Side-chain swaps in a minibinder against precorrin-6A synthase

A tryptophan, flanked by a glutamate and an isoleucine on one face of a helix, marks the site on the target, bacterial precorrin-6A synthase (deacetylating). The site extends to a neighboring strand, and the binder is a 94-residue miniprotein. All structures and effects on binding reported here come from computation, not experiment.

Target sequence: MIEKIYLIGMGPGDPKYLTLYAVETIKKLKLFLIPAKTGKKSDLTQMRKKIISFVKRKKDYRIIEIPFPERKKGDKYKNLVEEWREIKANILKNILQKETEKEAGFIVWGDPSLYDGYIEIFKNLQKKLNFEIEIIPGISAFQVLSAKHKISLTQIAGTTIFTTPRQLRKMKNIECNTVVFLDNYKTYKIFANSDLKIYWGAYLGTEKEVLFSGRLKDIIEELIRLRDKLKKEKGWIMETYFLIP

Starting binder sequence: GLDDEEDRARLMAELQRRLERLEAENRAAVGDADESQRILFAPVFDSSNPNAVTLYMQRSGDDDAKSGTVNSLPGESLEDFADRFERAAREAMR

Here is the predicted structure of the unmutated complex.
């Protein structure tokens, strides 16, 4: 039975964004659990495997690829999300119980505290199984975004919010600095005629990284053309952006 | 074969598509009123067993997932493996 899981934040792609903590942890482990994407996004799974191979000098380790299906849309999506969360947990439970390795790494893109709820999944498993977790932070796309655009995410005495496209669509006005994750729908179009500035990035932290910025009303059509061209060329897109009122 | 990374990536994508169709068929057959009969599948690959894929299946609300491993046959095409994998999933639904 696995007695300890390391949730390892691998950063956004380029090995230079690995923390020494992540490198040290990967070097000592022989078993890695990778949430796998298929189809057009299989590149993301391959990038995780390449990072592990970069850190490990020998092929003395195993990889278990676990499919993590995309969240479905619609009013019923929260029931479907919960069902998917349950099967993911049961797959992980079976692996924890059957494996002879004492320790394993669970590979997380960027940082474990963001997006996918892995921390909650493993904490719920601890209610059923006796094992420890260790969380290893990583560099996330929004940190690369702010660094590459040379901007601050926060303002003195101000508020910065982190949000999703669904929540962004509910906002009538953007009143503070707003970081938007997981957008595949060009949701910034809602604000196309506004004075908002956008700081945008695709494939942040990778060799395919693209940056773009400006006042939405002035550059929105160019941004859409750039984004659609990139998606067409690569078959997928991974974008993050920052809206400043 | 399954031990070739590009072939395996294509196969896993195909298996996921086939399983998603079975999930949709199941939801249509059981309707909205009986969520406990809904089925989810997941194909899991372990690099220590490069010629196999493990099929996980769970009905909504179950405490555990059932699993079974489908091993490739000598000389079997990826399409034939996917057909056998889908048949295993349909049998598990019964």

In the starting model, binder residues 40 to 47 run across the target helix bearing Trp84 and pair with the target strand at Ile63 and Glu65. Every swap is made in the binder, and each variant is compared with the parent sequence, the best design up to that point.

Serine in place of Ala42, with isoleucine in place of Ser47, is predicted to be highly unfavorable for binding. In the parent, Ala42 grazes nonpolar target side chains and Ser47 hydrogen-bonds to the backbone of target Ile63. Isoleucine lacks serine's hydroxyl, but the variant cannot be placed reliably, so the cause is uncertain.

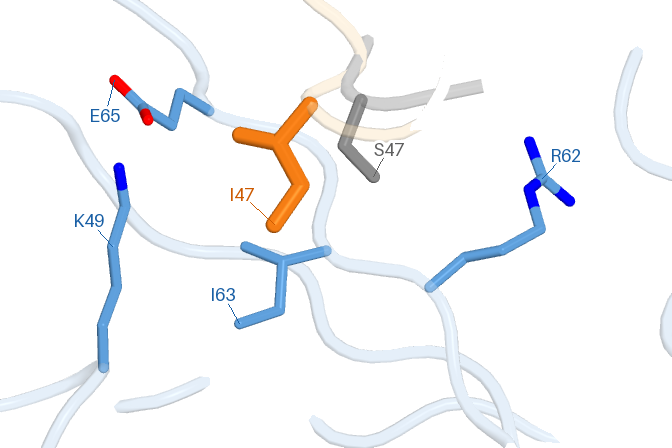
Isoleucine (orange) in place of Ser47 (gray), with target Arg62, Ile63 and Glu65 (blue). These views use one predicted model apiece and draw its polar contacts as dashes; the description keeps to bonds found in a majority of the models.

In this binder, leucine in place of Arg27 with glutamine in place of Glu35 does not appreciably alter predicted binding. Position 27 leaves the fringe of target Leu80, and position 35 loses a hydrogen bond to target Asn79. Both contacts appear dispensable.

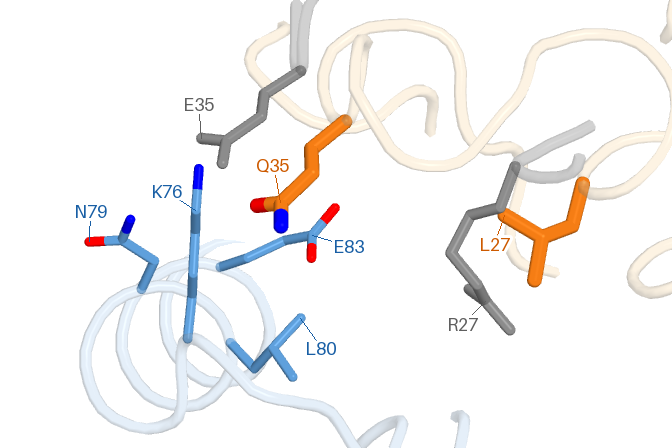
Glutamine in place of Glu35 and leucine in place of Arg27, with target Asn79 and Leu80.

Should the binder carry phenylalanine in place of Pro43 and leucine in place of Phe45, its affinity is expected to rise. Position 43 still rests on target Pro67, and Leu45 keeps the backbone hydrogen bond to target Glu65 while no longer packing against it. Binder Arg8 gains a salt bridge to that glutamate, and binder Met12 meets target Thr38 and Pro67, so the pair may seat the binder's first helix better. This variant becomes the parent sequence.

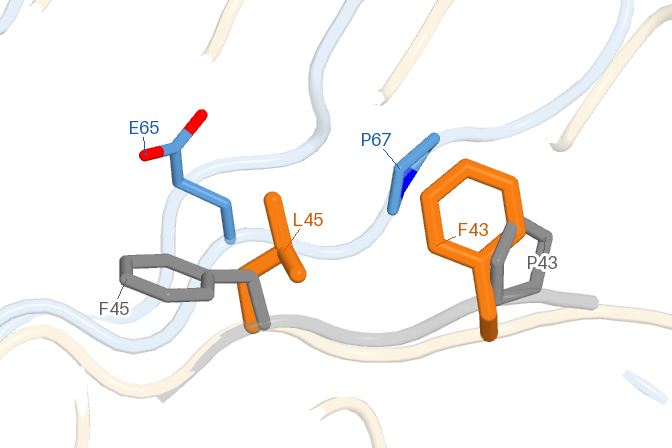
Leucine in place of Phe45 and phenylalanine in place of Pro43, with target Glu65 and Pro67.

For tyrosine in place of Arg27 with alanine in place of Asp46, the prediction is a large setback. Position 46 loses its salt bridge to target Arg62, while Tyr27 trades a bridge to target Glu83 for contact with target Lys76. Binder Arg38 also releases that glutamate, making lost charge pairing a plausible cause.

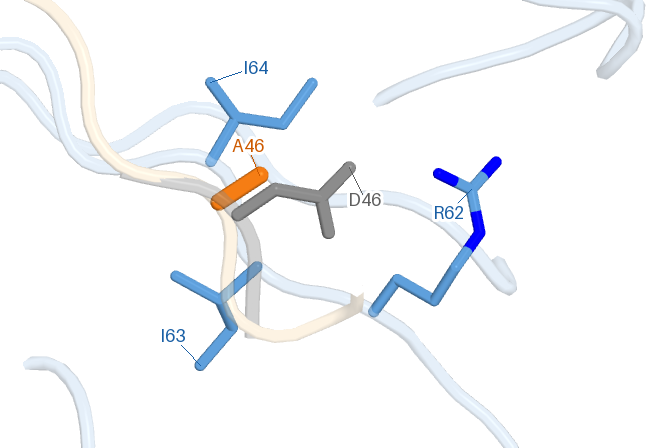
Alanine in place of Asp46, with target Arg62, Ile63 and Ile64.

Modelling aspartate in place of Gln16 with lysine in place of Leu40 suggests essentially unchanged binding. Asp16 engages target Thr38 and Arg71. Lys40 retains leucine's packing against target Glu83, Trp84 and Ile87 and adds a salt bridge to the glutamate. The new charge pairs may only repay the cost of shedding water.

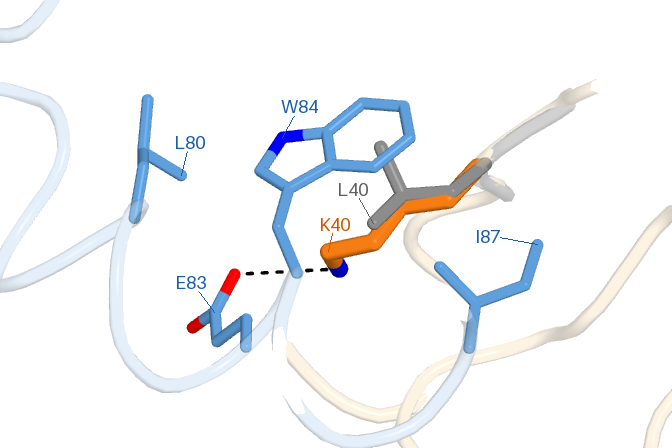
Lysine in place of Leu40, with target Glu83, Trp84 and Ile87.

Methionine in place of Gln16, with glutamate in place of Asp46, is computed to be unfavorable for binding. Met16 adds packing along target residues 67 to 69 and Glu46 still pairs with target Arg62, but binder Arg38 loses its bridge to target Glu83. Length may matter as well as charge at position 46, although neither swap is isolated.

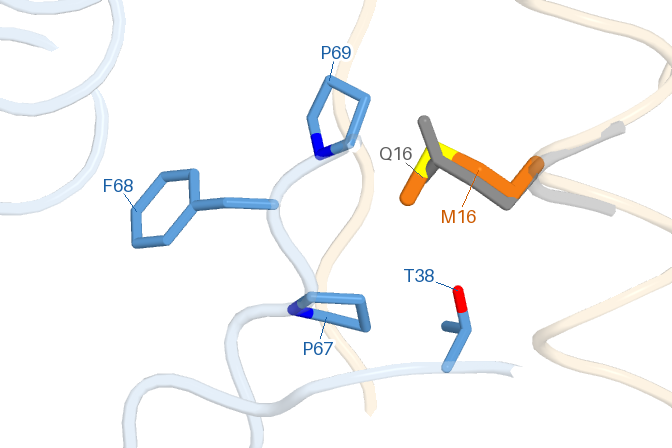
Methionine in place of Gln16, with target Pro67, Phe68 and Pro69.

In this binder, arginine in place of Glu23 with phenylalanine in place of Val44 reduces predicted binding. Phe44 reaches beyond target Ile66 to target Ile64 and Ile95, but binder Leu40 lifts off target Glu83 and Trp84, and Arg23 lies near target Lys72. Either crowding or charge repulsion could be responsible.

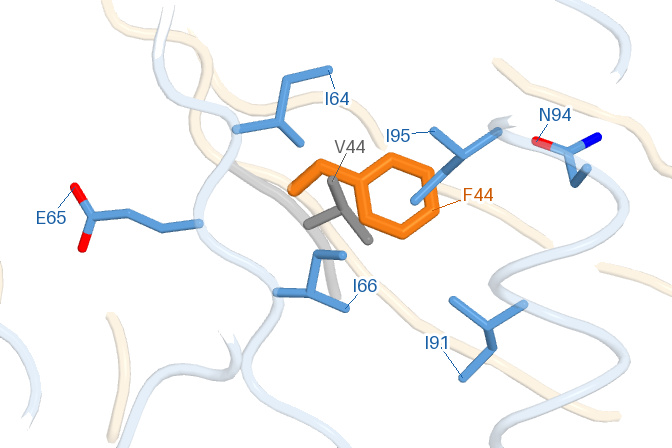
Phenylalanine in place of Val44, with target Ile64, Ile66 and Ile95.

Should the binder carry phenylalanine in place of Ser47 and asparagine in place of Ser67, its modelled affinity falls sharply. Phe47 keeps the backbone pairing with target Ile63 and adds packing against target Lys49 and Glu65, but serine's side-chain hydrogen bond is gone. Since Asn67 only brushes target Asn94, position 47 is the likelier cause.

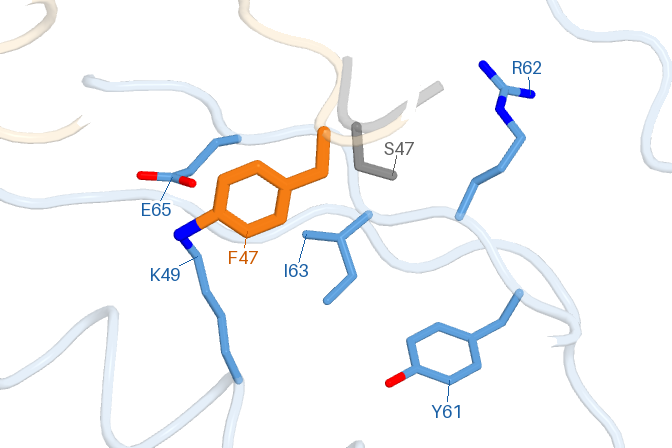
Phenylalanine in place of Ser47, with target Lys49, Ile63 and Glu65.

For valine in place of Asp46 with leucine in place of Ser47, the computed result is a severe setback. No dependable arrangement of the complex emerges. Neither nonpolar side chain could reproduce the parent's polar side-chain bonds to target Arg62 and Ile63, which may explain the result.

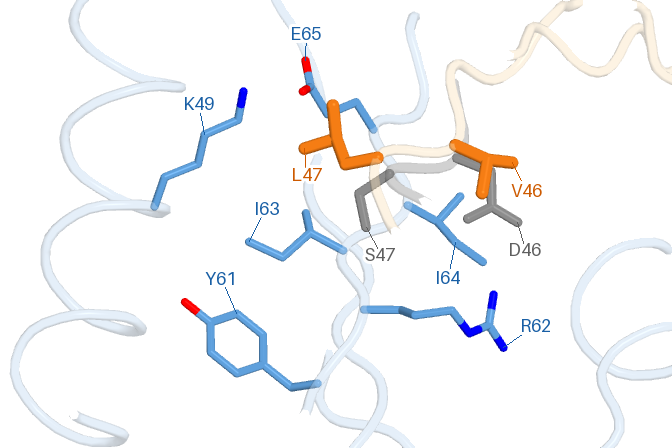
Leucine in place of Ser47 and valine in place of Asp46, with target Arg62, Ile63 and Ile64.

Modelling methionine in place of Glu23 with aspartate in place of Ser47 suggests better binding to the target. Met23 lies against target Trp84, which glutamate scarcely reaches, and its flexible nonpolar chain suits an aromatic ring. Asp47 preserves the hydrogen bonding to target Ile63, forms a salt bridge with target Lys59 and contacts target Arg62. Either swap may contribute, and both enter the parent sequence.

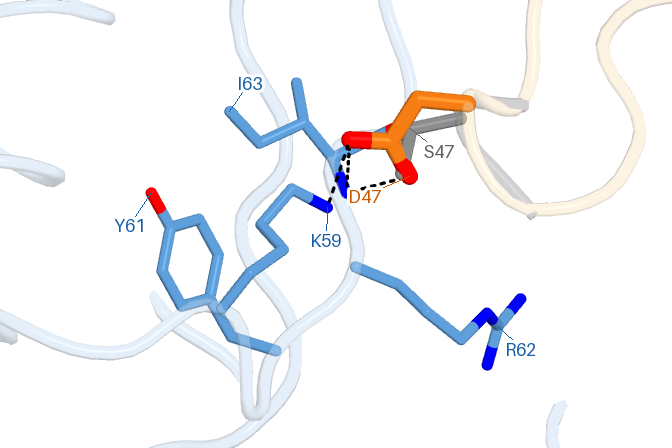
Aspartate in place of Ser47, with target Lys59, Arg62 and Ile63.

Lysine in place of both Ala13 and Leu40 is predicted to be neutral for binding. Position 13 gives up marginal contact with target Thr38 and Gly39. Lys40 again bridges to target Glu83, and its hydrocarbon stem apparently substitutes for leucine on the target helix.

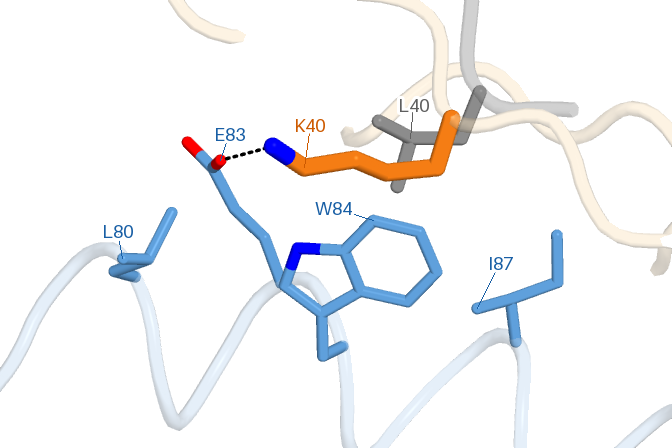
Lysine in place of Leu40, with target Leu80, Glu83, Trp84 and Ile87.

In this binder, alanine in place of Gln16 with proline in place of Asp47 greatly reduces computed binding. Position 16 still touches target Thr38. Proline has neither a charge nor a backbone NH, and the resulting loss of the bridge to target Lys59 and the hydrogen bonds to target Ile63 probably explains the drop.

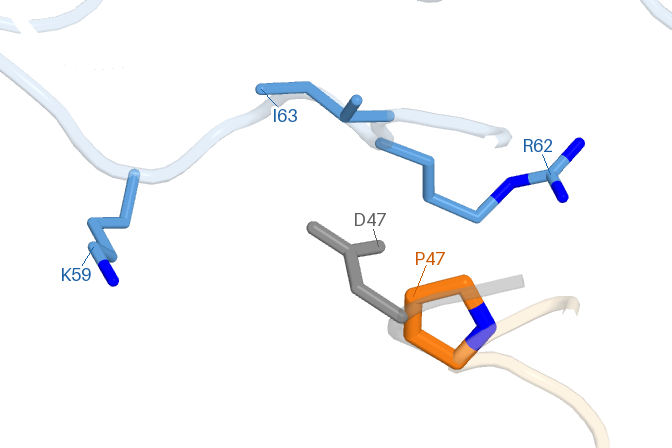
Proline in place of Asp47, with target Lys59, Arg62 and Ile63.

Should the binder carry alanine in place of Asp46 and arginine in place of Tyr56, its affinity is expected to fall steeply. The swaps remove the charge partner of target Arg62 and the ring covering target Ile91 and Asn94. The modelled complex is too uncertain to show what replaces those contacts.

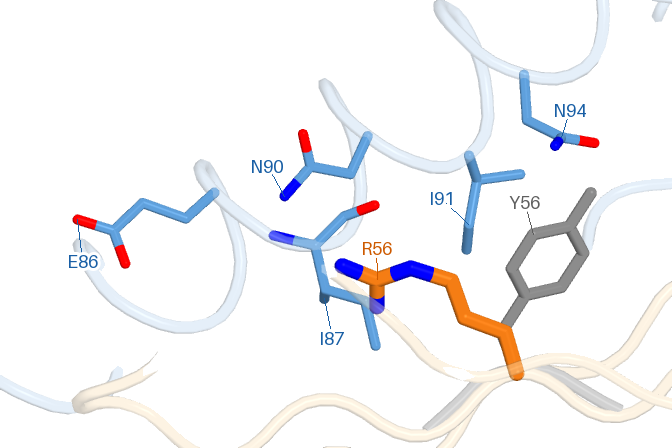
Arginine in place of Tyr56, overlaid on the parent's pose, with target Asn90, Ile91 and Asn94.

Glutamine in place of Asp46 with isoleucine in place of Asp47 amounts to a major predicted setback. The binder has no trustworthy placement, possibly because it lacks both carboxylates that pair with target Arg62 and Lys59 in the parent.

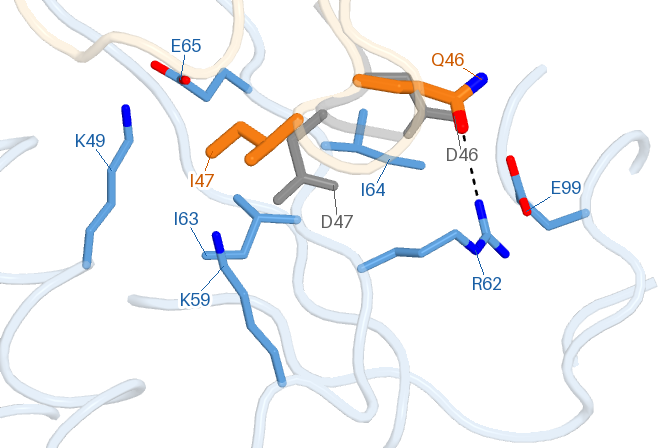
Isoleucine in place of Asp47 and glutamine in place of Asp46, with target Lys59, Arg62 and Ile63.

Modelling leucine in place of Ala13 with glutamine in place of Tyr56 suggests much poorer binding. Leu13 gains contact with target Thr38, but Gln56 loses tyrosine's packing against target Ile91 and its hydrogen bond to target Asn94. Binder Met23 also leaves target Trp84. The tyrosine may help position the binder along this helix.

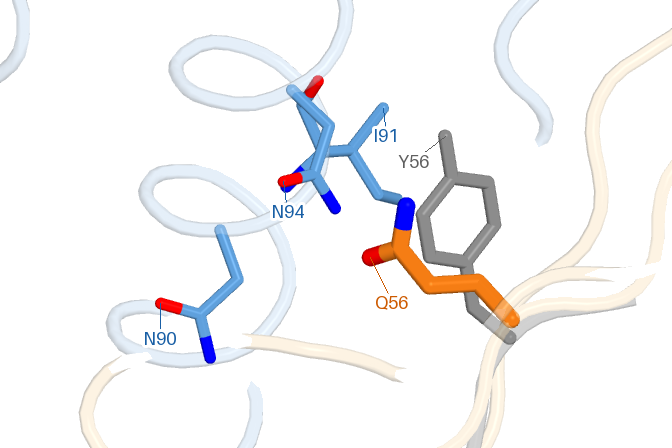
Glutamine in place of Tyr56, with target Asn90, Ile91 and Asn94.

Valine in place of Leu45, with proline in place of Asp64, is predicted to be unfavorable for binding. Val45 maintains the backbone bond to target Glu65. Pro64 forfeits the salt bridge to target Lys93, and binder Asp63 loses its backbone bond to target Asn90, which points to a disturbed binder loop.

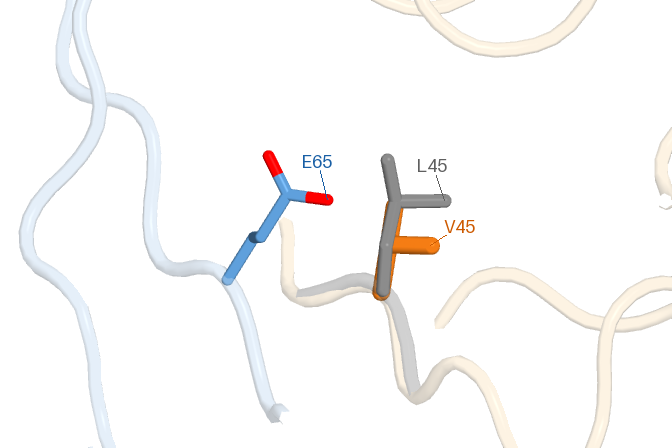
Valine in place of Leu45, with target Glu65.

In this binder, lysine in place of Met12 with proline in place of Glu35 leaves modelled binding about the same. Lys12 abandons target Thr38 and Pro67 and takes over binder Arg8's salt bridge to target Glu65. Position 35 again loses its bond to target Asn79 without evident cost.

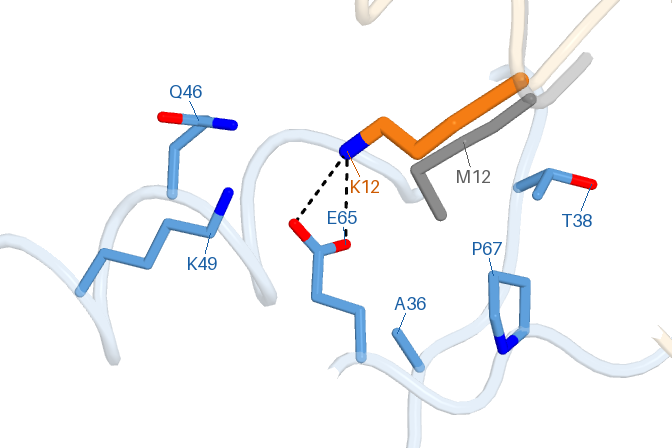
Lysine in place of Met12, with target Thr38, Lys49, Glu65 and Pro67.

Should the binder carry aspartate in place of Glu5 and lysine in place of Leu40, its predicted affinity holds steady. The shorter Asp5 loses the salt bridge to target Lys49, while Lys40 adds one to target Glu83. The effects may cancel, or both may be small.

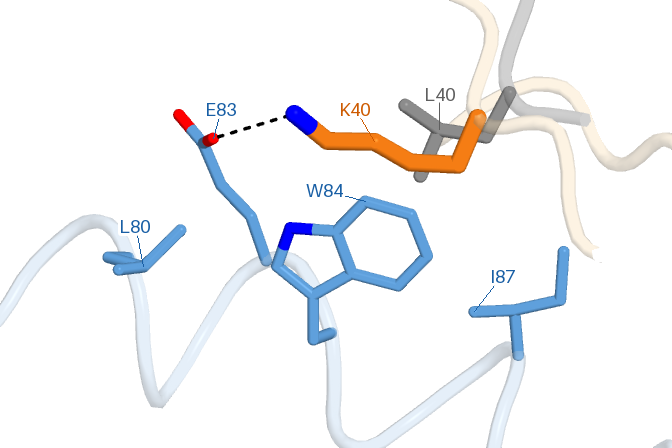
Lysine in place of Leu40, shown with target Glu83, Trp84 and Ile87.

The best design overall carries methionine in place of Glu23, phenylalanine in place of Pro43, leucine in place of Phe45 and aspartate in place of Ser47. Its interface is modelled with confidence, and its predicted binding is far better than that of the starting binder.

Final binder sequence: GLDDEEDRARLMAELQRRLERLMAENRAAVGDADESQRILFAFVLDDSNPNAVTLYMQRSGDDDAKSGTVNSLPGESLEDFADRFERAAREAMR

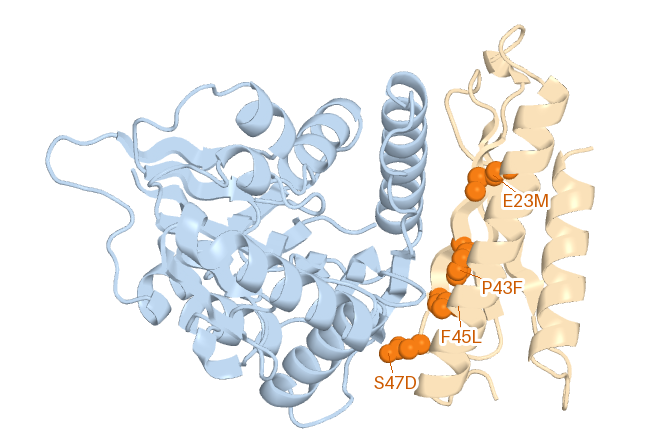
The final complex, with the target pale blue, the binder pale orange and side chains that differ from the start as orange spheres.

The predictions favor a binder whose backbone pairs with target Glu65 and Ile63 through positions 45 and 47, with aspartates at 46 and 47 facing target Arg62 and Lys59. Along the target helix, they favor methionine at binder position 23, leucine or lysine at 40, tyrosine at 56 and aspartate at 64. Phenylalanine at 43 with leucine at 45 suits the region around target Pro67.

Because all swaps come in pairs, these assignments are inferences. On that basis, the predictions argue against replacing binder Asp46, even with glutamate, and against bulky nonpolar residues or proline at 47. They also disfavor losing the ring at 56 and, more tentatively, phenylalanine at 44, arginine at 23 and proline at 64. An extra salt bridge from position 40 brings no evident predicted gain, and position 35 appears tolerant of change.